# Designing a nanobody against a NadR/Ttd14 AAA domain protein

The target is a NadR/Ttd14 AAA domain-containing protein from Alphaproteobacteria, possibly a single domain of it. The binder is a 124-residue nanobody.

Target sequence: MIMHADNLFIITGGPGAGKTTLLEAASAAGIRVGQEAARAIIQSQTAIDGPAVHWRDKALFAELMLDRDIQTFQALSASSEAALNDRGIPDLVAYARMFPLAYDAHFRRAAELYRYNPIVFFAPPWREIFVTDAERIEGWEHAVSVYAPMRDVYAELGYRIVELPKVPVAERLAFVRDVIANA

Starting nanobody: DVQLVESGGGLVQPGGSLRLSCAASGFTSSIYAMSWFRQAPGKEREFIGAIEIGSGKIYYAVSEKGRFTISRDNSKNTLYLQMNSLRPEDTAVYYCAAVVSPEQSPDLFALDYWGQGTLVTVSS

Modelled complex:
């Protein structure tokens, strides 16, 4: 049975596009935020010398991500109050396309079963705020290269993509609130 | 530019040893881990082992314990794979990989840099 959580809006995009700053601002403004699980999984796995991290066992890492994403979906969908989700289950479908796994059909099945609001916010590559140590060209090229495939996955799953404007975080948040209010 | 260059592959007899090297250049302190993988003909790429740069911890796939040793030269930014007691089933292309993130810590889309691989053939 397909689960619909029309109150859950995904914010996603490649790395370094200002997503974390926006979500911190949303939280400070009282909007519920579903946390992206990768950092927590890496932290907990590292503490126990566990294998479920990107650089050791990508498949197991993805399984833990999927389980936490489903739990977050269920927790935040239990209320009708709007929430922003930091990435979503469709991001794992994109991950499985980028990093081939021995079995990946259940990621797509989960993305079909657990349905967020049809509007998904994408943070586009944004050179002016993309800064890493050493200002690496390859890090930027990676951020650009993952954007289109991620958009393709969301489009294939029937989501309506809304690109975030390249403006200061307060104006980005106002844009998001306007879209949510008119949804 | 960021590069990973593997070397040390070649033809070796069963029971022999090889030492593979992976020279990393153009990287900064943002590398979180370096890894060895291999891919035999017709098989999926398989994890051999990794070193976490910050902690220095080394991890091995269970199947490779005792025969393979990973080490890193702190002064040369070079990762090594010492392979002993080689068997015909170790024949594969061996790849070095490094994991970085454009953000301050890894997330779901951490960037993998891969070398081009070095061929190891174990045959009499």
């Amino acid at each position: 049975m397909i689960m619909h959580a029309d109150n859950l809006f995904i914010i996603t995009g490649g790395p370094g596009a200002g997503k974390t700053t926006l979500l911190e601002a949303a939280s400070a403004a009282g909007i519920r935020v579903g946390q992206e699980a990768a950092r927590a999984i890496i932290q907990s796995q590292t503490a126990i010398d566990g294998p479920a991290v990107h650089w050791r066992d990508k498949a197991l890492f993805a399984e833990l991500m999927l389980d936490r994403d489903i739990q977050t979906f269920q927790a935040l969908s239990a209320s009708s109050e709007a929430a922003l989700n930091d990435r979503g289950i469709p991001d794992l479908v994109a991950y499985a396309r980028m990093f081939p796994l021995a079995y990946d059909a259940h990621f797509r099945r989960a993305a079909e079963l657990y349905r967020y609001n049809p509007i998904v916010f994408f943070a586009p590559p944004w050179r002016e705020i993309f800064v890493t140590d050493a200002e690496r060209i390859e890090g930027w090229e990676h951020a650009v290269s993952v954007y289109a495939p991620m958009r393709d996955v969301y489009a294939e799953l029937g989501y309506r993509i809304v690109e975030l404007p390249k403006v200061p975080v307060a104006e980005r948040l106002a844009f998001v609130r306007d879209v949510i209010a008119n949804a | 530019d960021v590069q990973l260059v593997e070397s040390g592959g070649g033809l070796v007899q069963p029971g022999g040893s090889l030492r593979l090297s992976c020279a990393a250049s153009g990287f900064t302190s943002s590398i979180y881990a370096m890894s060895w993988f291999r891919q035999a003909p017709g098989k999926e790429r398989e994890f051999i082992g990794a070193i976490e740069i910050g902690s220095g911890k080394i991890y091995y796939a269970v199947s490779e314990k005792g025969r393979f040793t990973i080490s890193r030269d702190n002064s040369k930014n070079t990762l090594y794979l010492q392979m002993n007691s080689l068997r015909p089933e170790d024949t594969a292309v061996y790849y070095c990989a490094a994991v970085v993130s454009p953000e301050q810590s890894p997330d779901l889309f951490a960037l993998d840099y891969w070398g081009q691989g070095t061929l190891v053939t174990v045959s009499s």

The target's site includes an aromatic pair, H54 and W55, flanked by charged D49, R56 and K58. Helices supply a largely hydrophobic patch around M65, Y95, M98 and M150, and a loop adds P15 and G16. The nanobody reaches much of this with CDR3, its third binding loop. Numbering runs sequentially along each chain, with no antibody scheme.

All structures and binding changes here are computed, not measured. Each variant makes substitutions in the best design so far.

1. Would the S35I and K57Y variant be predicted to bind more weakly than the starting nanobody, or more strongly? S35 hydrogen-bonds to the backbone of target W55, and K57 forms a salt bridge with target D49. More weakly, the prediction says. I35 rests against W55, Y57 finds no lasting partner, and the nanobody shifts. Losing both polar links probably outweighs the new packing.

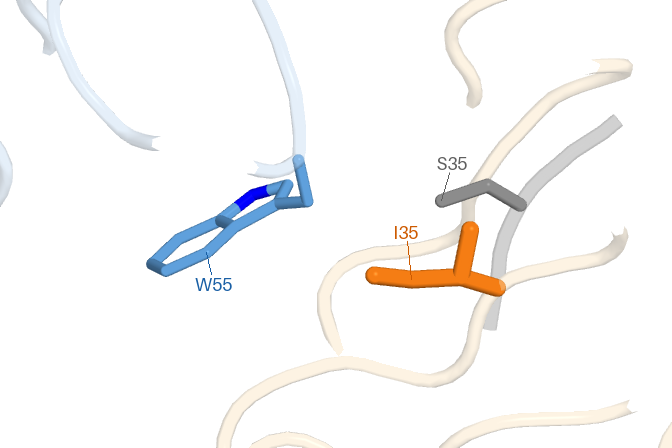
S35I beside target W55, with the old side chain gray, the new one orange and the target blue. Throughout, dashed lines are the polar contacts of just the one model drawn; only those that persist from model to model count as bonds in the text.

2. Will F109Y and L111T let the modelled nanobody engage more strongly? In CDR3, F109 lies against the hydrophobic patch and L111 touches target H142. No, predicted binding is about the same, and neither is kept. Y109 retains target R87, M98 and M150 but loses D91, A94 and Y95, while T111 still meets H142. A similar ring seems tolerable at 109.

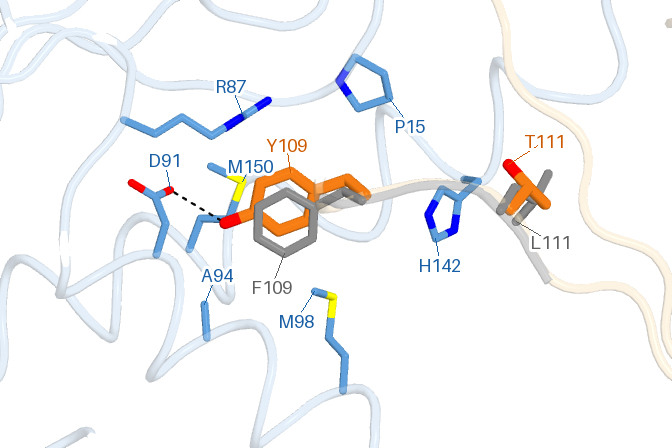
F109Y and L111T near target R87, M98, H142 and M150.

3. Would you expect S30D and A110E to help? S30 in CDR1 grazes target R136, and A110 in CDR3 touches target H54. No, predicted engagement seems unaffected, so the starting design stays. D30 makes no stable contact and E110 moves to target P15. Gains and losses elsewhere may cancel.

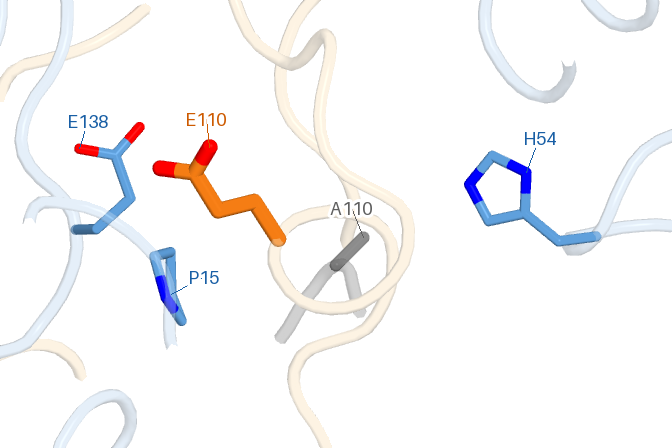
A110E with target P15, H54 and E138.

4. Would E52L, V99L, E103S and A110N weaken predicted binding or strengthen it? Between them, E52, V99 and A110 cover target H54 and W55, while E103 touches target P15 and hydrogen-bonds to the G16 backbone. They are predicted to weaken it greatly. No reliable binding arrangement emerges, so contacts cannot tell us which substitution matters.

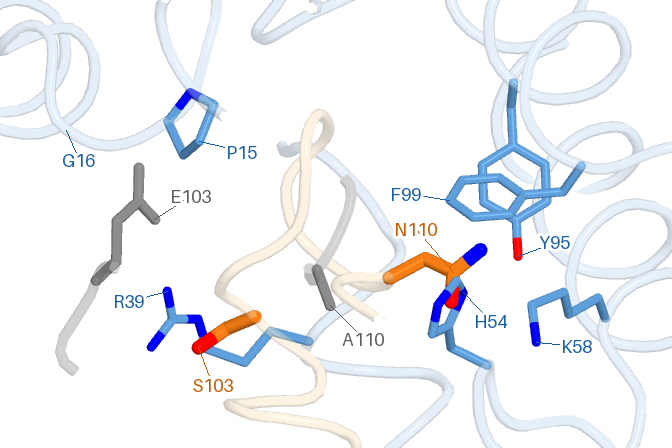
A110N and E103S laid onto the earlier pose, near target P15, G16 and H54.

5. Will S105V and A110P tighten the modelled interaction? In CDR3, S105 hydrogen-bonds to target R39 and A110 touches target H54. Yes, binding is predicted to be stronger, and both carry forward. V105 packs against target R39 and I42, with a backbone hydrogen bond to R39, and P110 keeps H54. Valine adds nonpolar surface and proline may stiffen the loop, but their effects cannot be separated.

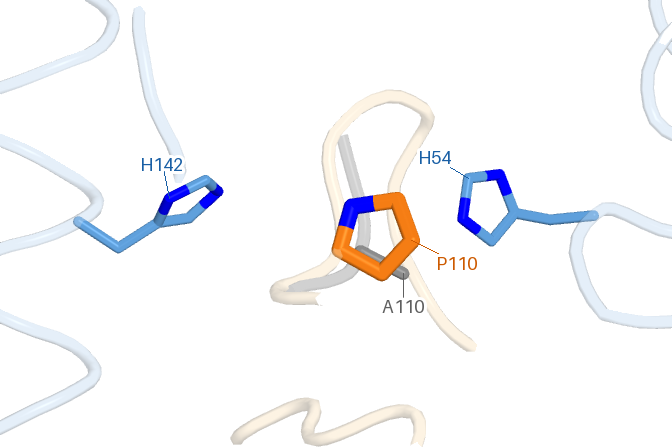
A110P with target H54 and H142.

6. Would you expect S29K and V105F to help the nanobody engage? S29 in CDR1 currently meets target E135, R136 and E138, while V105 sits against target R39 and I42. No, they are expected to hinder it. K29 has no steady partner despite the nearby acidic residues. F105 touches target I42 and Q43 but gives up R39, so losses at either position could be responsible.

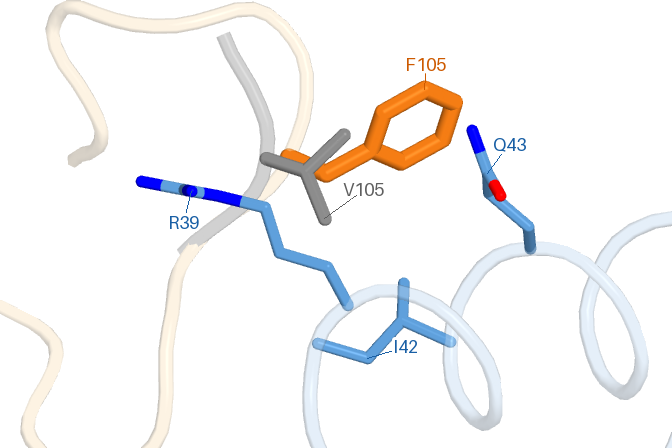
V105F with target R39, I42 and Q43.

7. Would the E103F variant be expected to bind more weakly than the best design so far, or more strongly? In that design, E103 of CDR3 forms a salt bridge with target R39. Predicted binding is stronger, and the substitution is kept. F103 spreads across target P15, G16, F130 and V131. This lone substitution earns the credit, apparently because a ring covering that nonpolar surface is worth more than the charge pair.

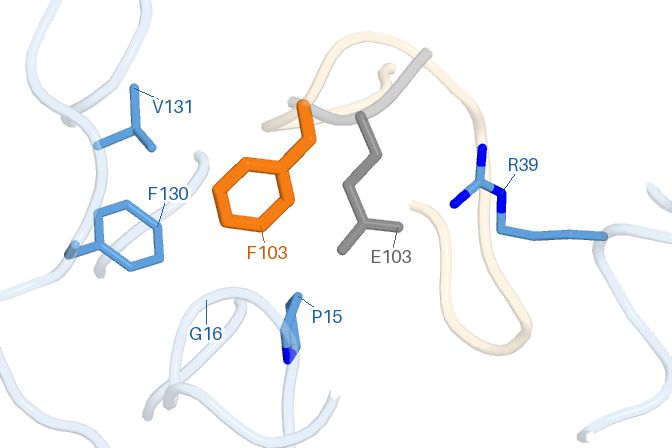
E103F with target P15, G16, R39, F130 and V131.

8. Will L108Q, P110Y, L111I and D112Q strengthen computed engagement? Along CDR3, L108 contacts the hydrophobic patch, P110 target H54, and L111 target E138 and H142. D112 hydrogen-bonds to H54 and pairs with target K58. No, predicted binding is far weaker. The variant cannot be placed with confidence. A polar group in the patch, crowding at 110 and the lost charge are all plausible causes.

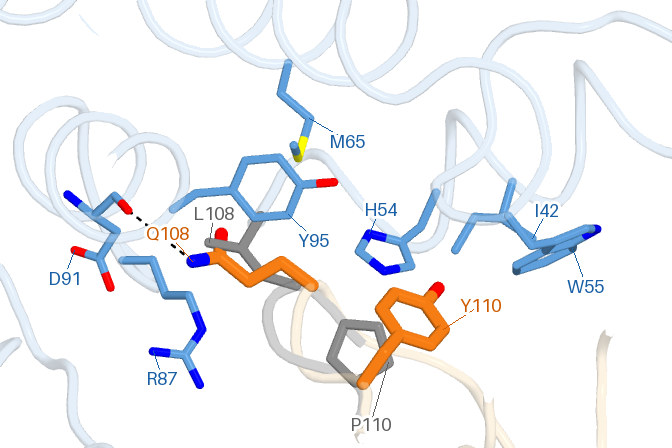
L108Q and P110Y near target H54, M65, D91 and Y95.

9. Would you expect P110W and D112K to help? Both original residues touch target H54, and D112 also meets target F99 and K58. No, they are predicted to hinder engagement severely. Again there is no dependable structure. Tryptophan may be too bulky, and lysine may be repelled by target K58.

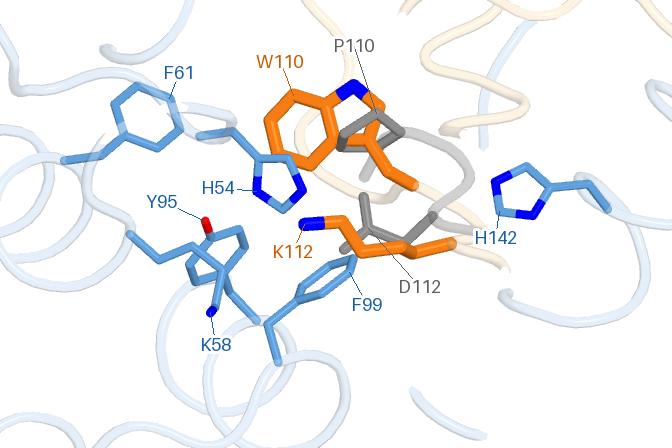
D112K and P110W near target H54, K58 and F99.

10. Would Y32R and F109L make modelled binding weaker or stronger? Y32 in CDR1 leans on target W55, and F109 spans target R87, A94, Y95, M98 and M150. It is predicted to be far weaker. R32 leaves W55, while L109 keeps the methionines and gains target V146 but loses R87, A94 and Y95. Either missing ring could explain the drop.

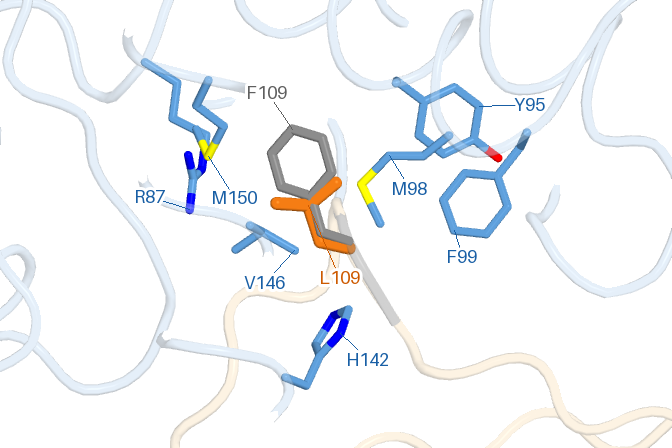
F109L near target R87, Y95, M98, V146 and M150.

11. Will F109G alone let the modelled nanobody engage more strongly? Besides covering the hydrophobic patch, F109 hydrogen-bonds through its backbone to target H142. No, the prediction is much weaker binding, with no convincing placement. Glycine removes the side chain and frees the backbone, suggesting that phenylalanine anchors CDR3.

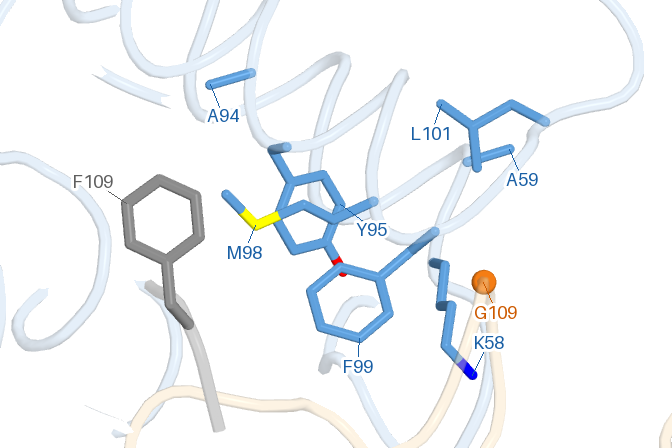
F109G laid onto the earlier pose, near target A94, Y95 and M98.

12. Would you expect E52N, Y59R, V100Q and P110T to help? In CDR2, E52 hydrogen-bonds to target W55 and Y59 lies against target D49 and R56. In CDR3, V100 brushes target E138 and P110 touches target H54. No, they are expected to hurt badly. R59 gains a salt bridge to D49, but N52 and Q100 lack steady partners and T110 makes only glancing contact. The new charge pair apparently cannot offset a looser fit around H54 and W55.

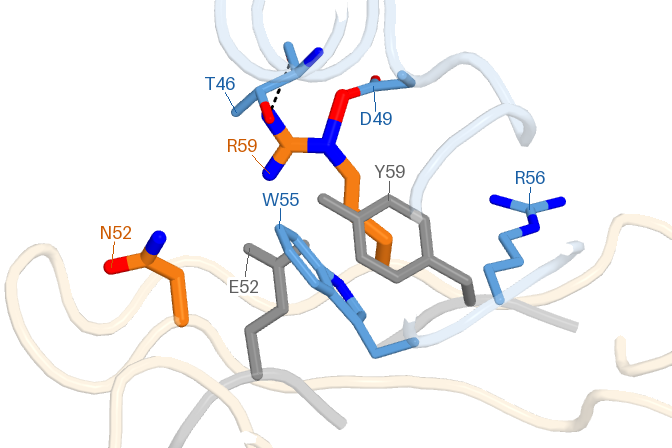
Y59R and E52N with target T46, D49, W55 and R56.

13. Would a variant with T28H, V99I, P102L and D112E be predicted to bind more weakly or more strongly? T28's backbone hydrogen-bonds to target E138, V99 touches target H54 and W55, P102 meets target G139, and D112 holds target H54 and K58. More strongly, the prediction says, and all four carry forward. H28 now touches target E135, and the others keep those partners, though E112 lacks aspartate's contact with target F99. Slightly larger side chains may fit better, but the contacts do not clearly explain the gain.

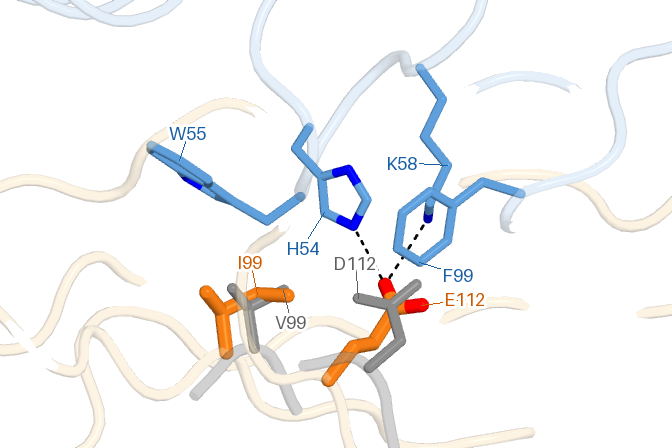
D112E and V99I with target H54, W55, K58 and F99.

14. Will H28T, S29F, F103G and L108I improve computed engagement? H28 and S29 touch target E135, F103 covers target P15 and G16, and L108 meets target M65, D91 and Y95. No, predicted binding weakens. T28 keeps E135, F29 adds target E138 and G139, and I108 stays in the patch, but G103 loses contact. The missing ring is a reasonable suspect, given the earlier gain from E103F.

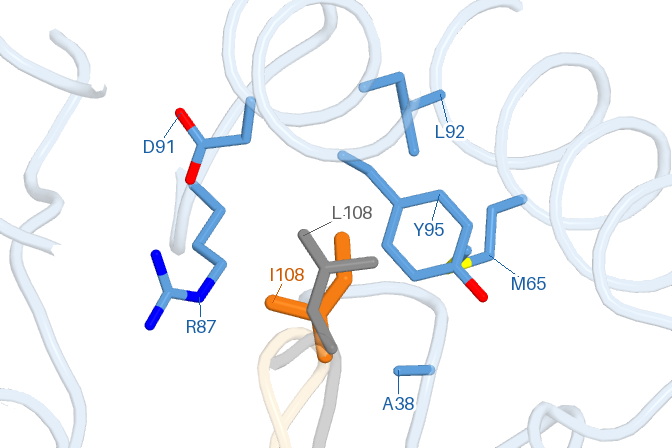
L108I near target A38, M65, R87, D91 and Y95.

15. Would you expect Y32V and I99L to help? Y32 and I99 both press against target W55, and I99 also against target H54. No, they are predicted to hinder engagement greatly. L99 keeps both partners, but V32 and the nanobody's P106 lose W55. Poorer enclosure of that tryptophan may be the cause, though leucine's shape could also matter.

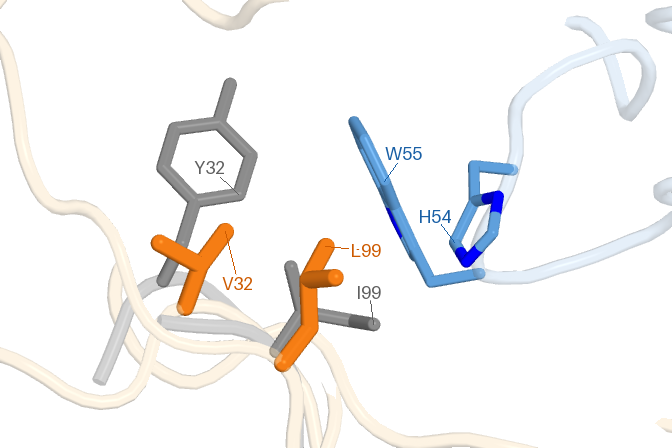
I99L and Y32V with target H54 and W55.

16. Would A50V, E52I, K57Y and P106V weaken predicted binding or strengthen it? A50 skims target W55 and R56, E52 and P106 contact W55, and K57 pairs with target D49. They are expected to weaken it greatly. V50 now packs against W55, but I52 loses the hydrogen bond, V106 leaves W55 and Y57 forfeits the salt bridge. Extra hydrophobicity seems a poor replacement for those specific contacts.

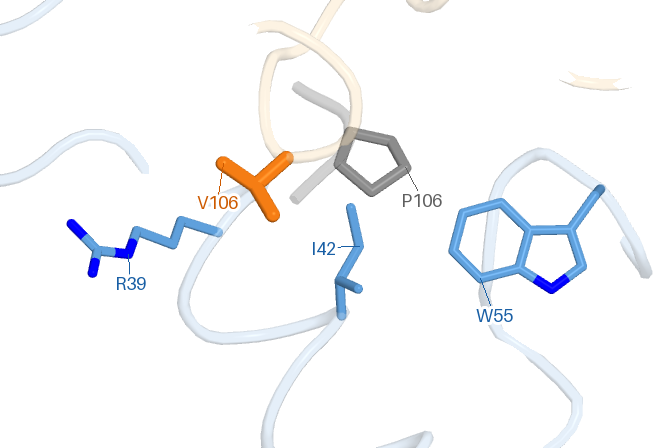
P106V with target R39, I42 and W55.

The best design overall is variant 13, which carries T28H, V99I, P102L, E103F, S105V, A110P and D112E. It is predicted to bind far better than the start, with a confidently modelled interface.

Final nanobody: DVQLVESGGGLVQPGGSLRLSCAASGFHSSIYAMSWFRQAPGKEREFIGAIEIGSGKIYYAVSEKGRFTISRDNSKNTLYLQMNSLRPEDTAVYYCAAIVSLFQVPDLFPLEYWGQGTLVTVSS

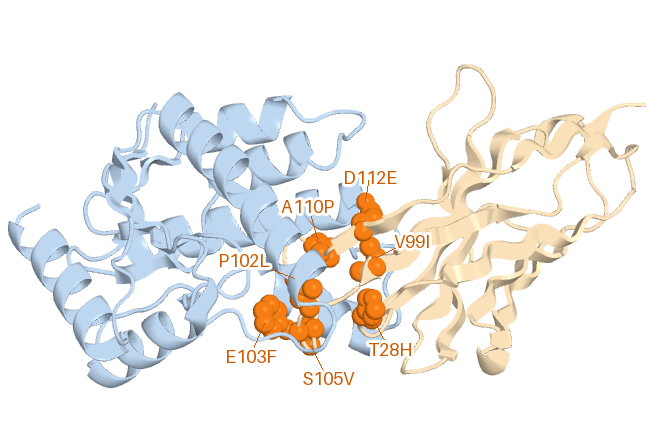
The final complex, with the target pale blue, the nanobody pale orange and side chains that differ from the start as orange spheres.

The predictions favor a CDR3 with well-placed aromatic rings. The clearest evidence, from single substitutions, supports F103 on target P15 and G16, and F109 in the hydrophobic patch beside the nanobody's L108. Tyrosine appears tolerable at 109. Grouped substitutions support compact valine at 105 and proline at 110.

They also favor surrounding target H54 and W55 with the nanobody's Y32, I99 and P106, backed by hydrogen bonds from S35 and E52. An acidic residue at nanobody position 112 suits target K58, and lysine at 57 suits target D49. Avoid glycine at 103 or 109 and, more tentatively because these changes come in groups, large rings at 105 or 110, losing the ring at 32, and trading away those polar links.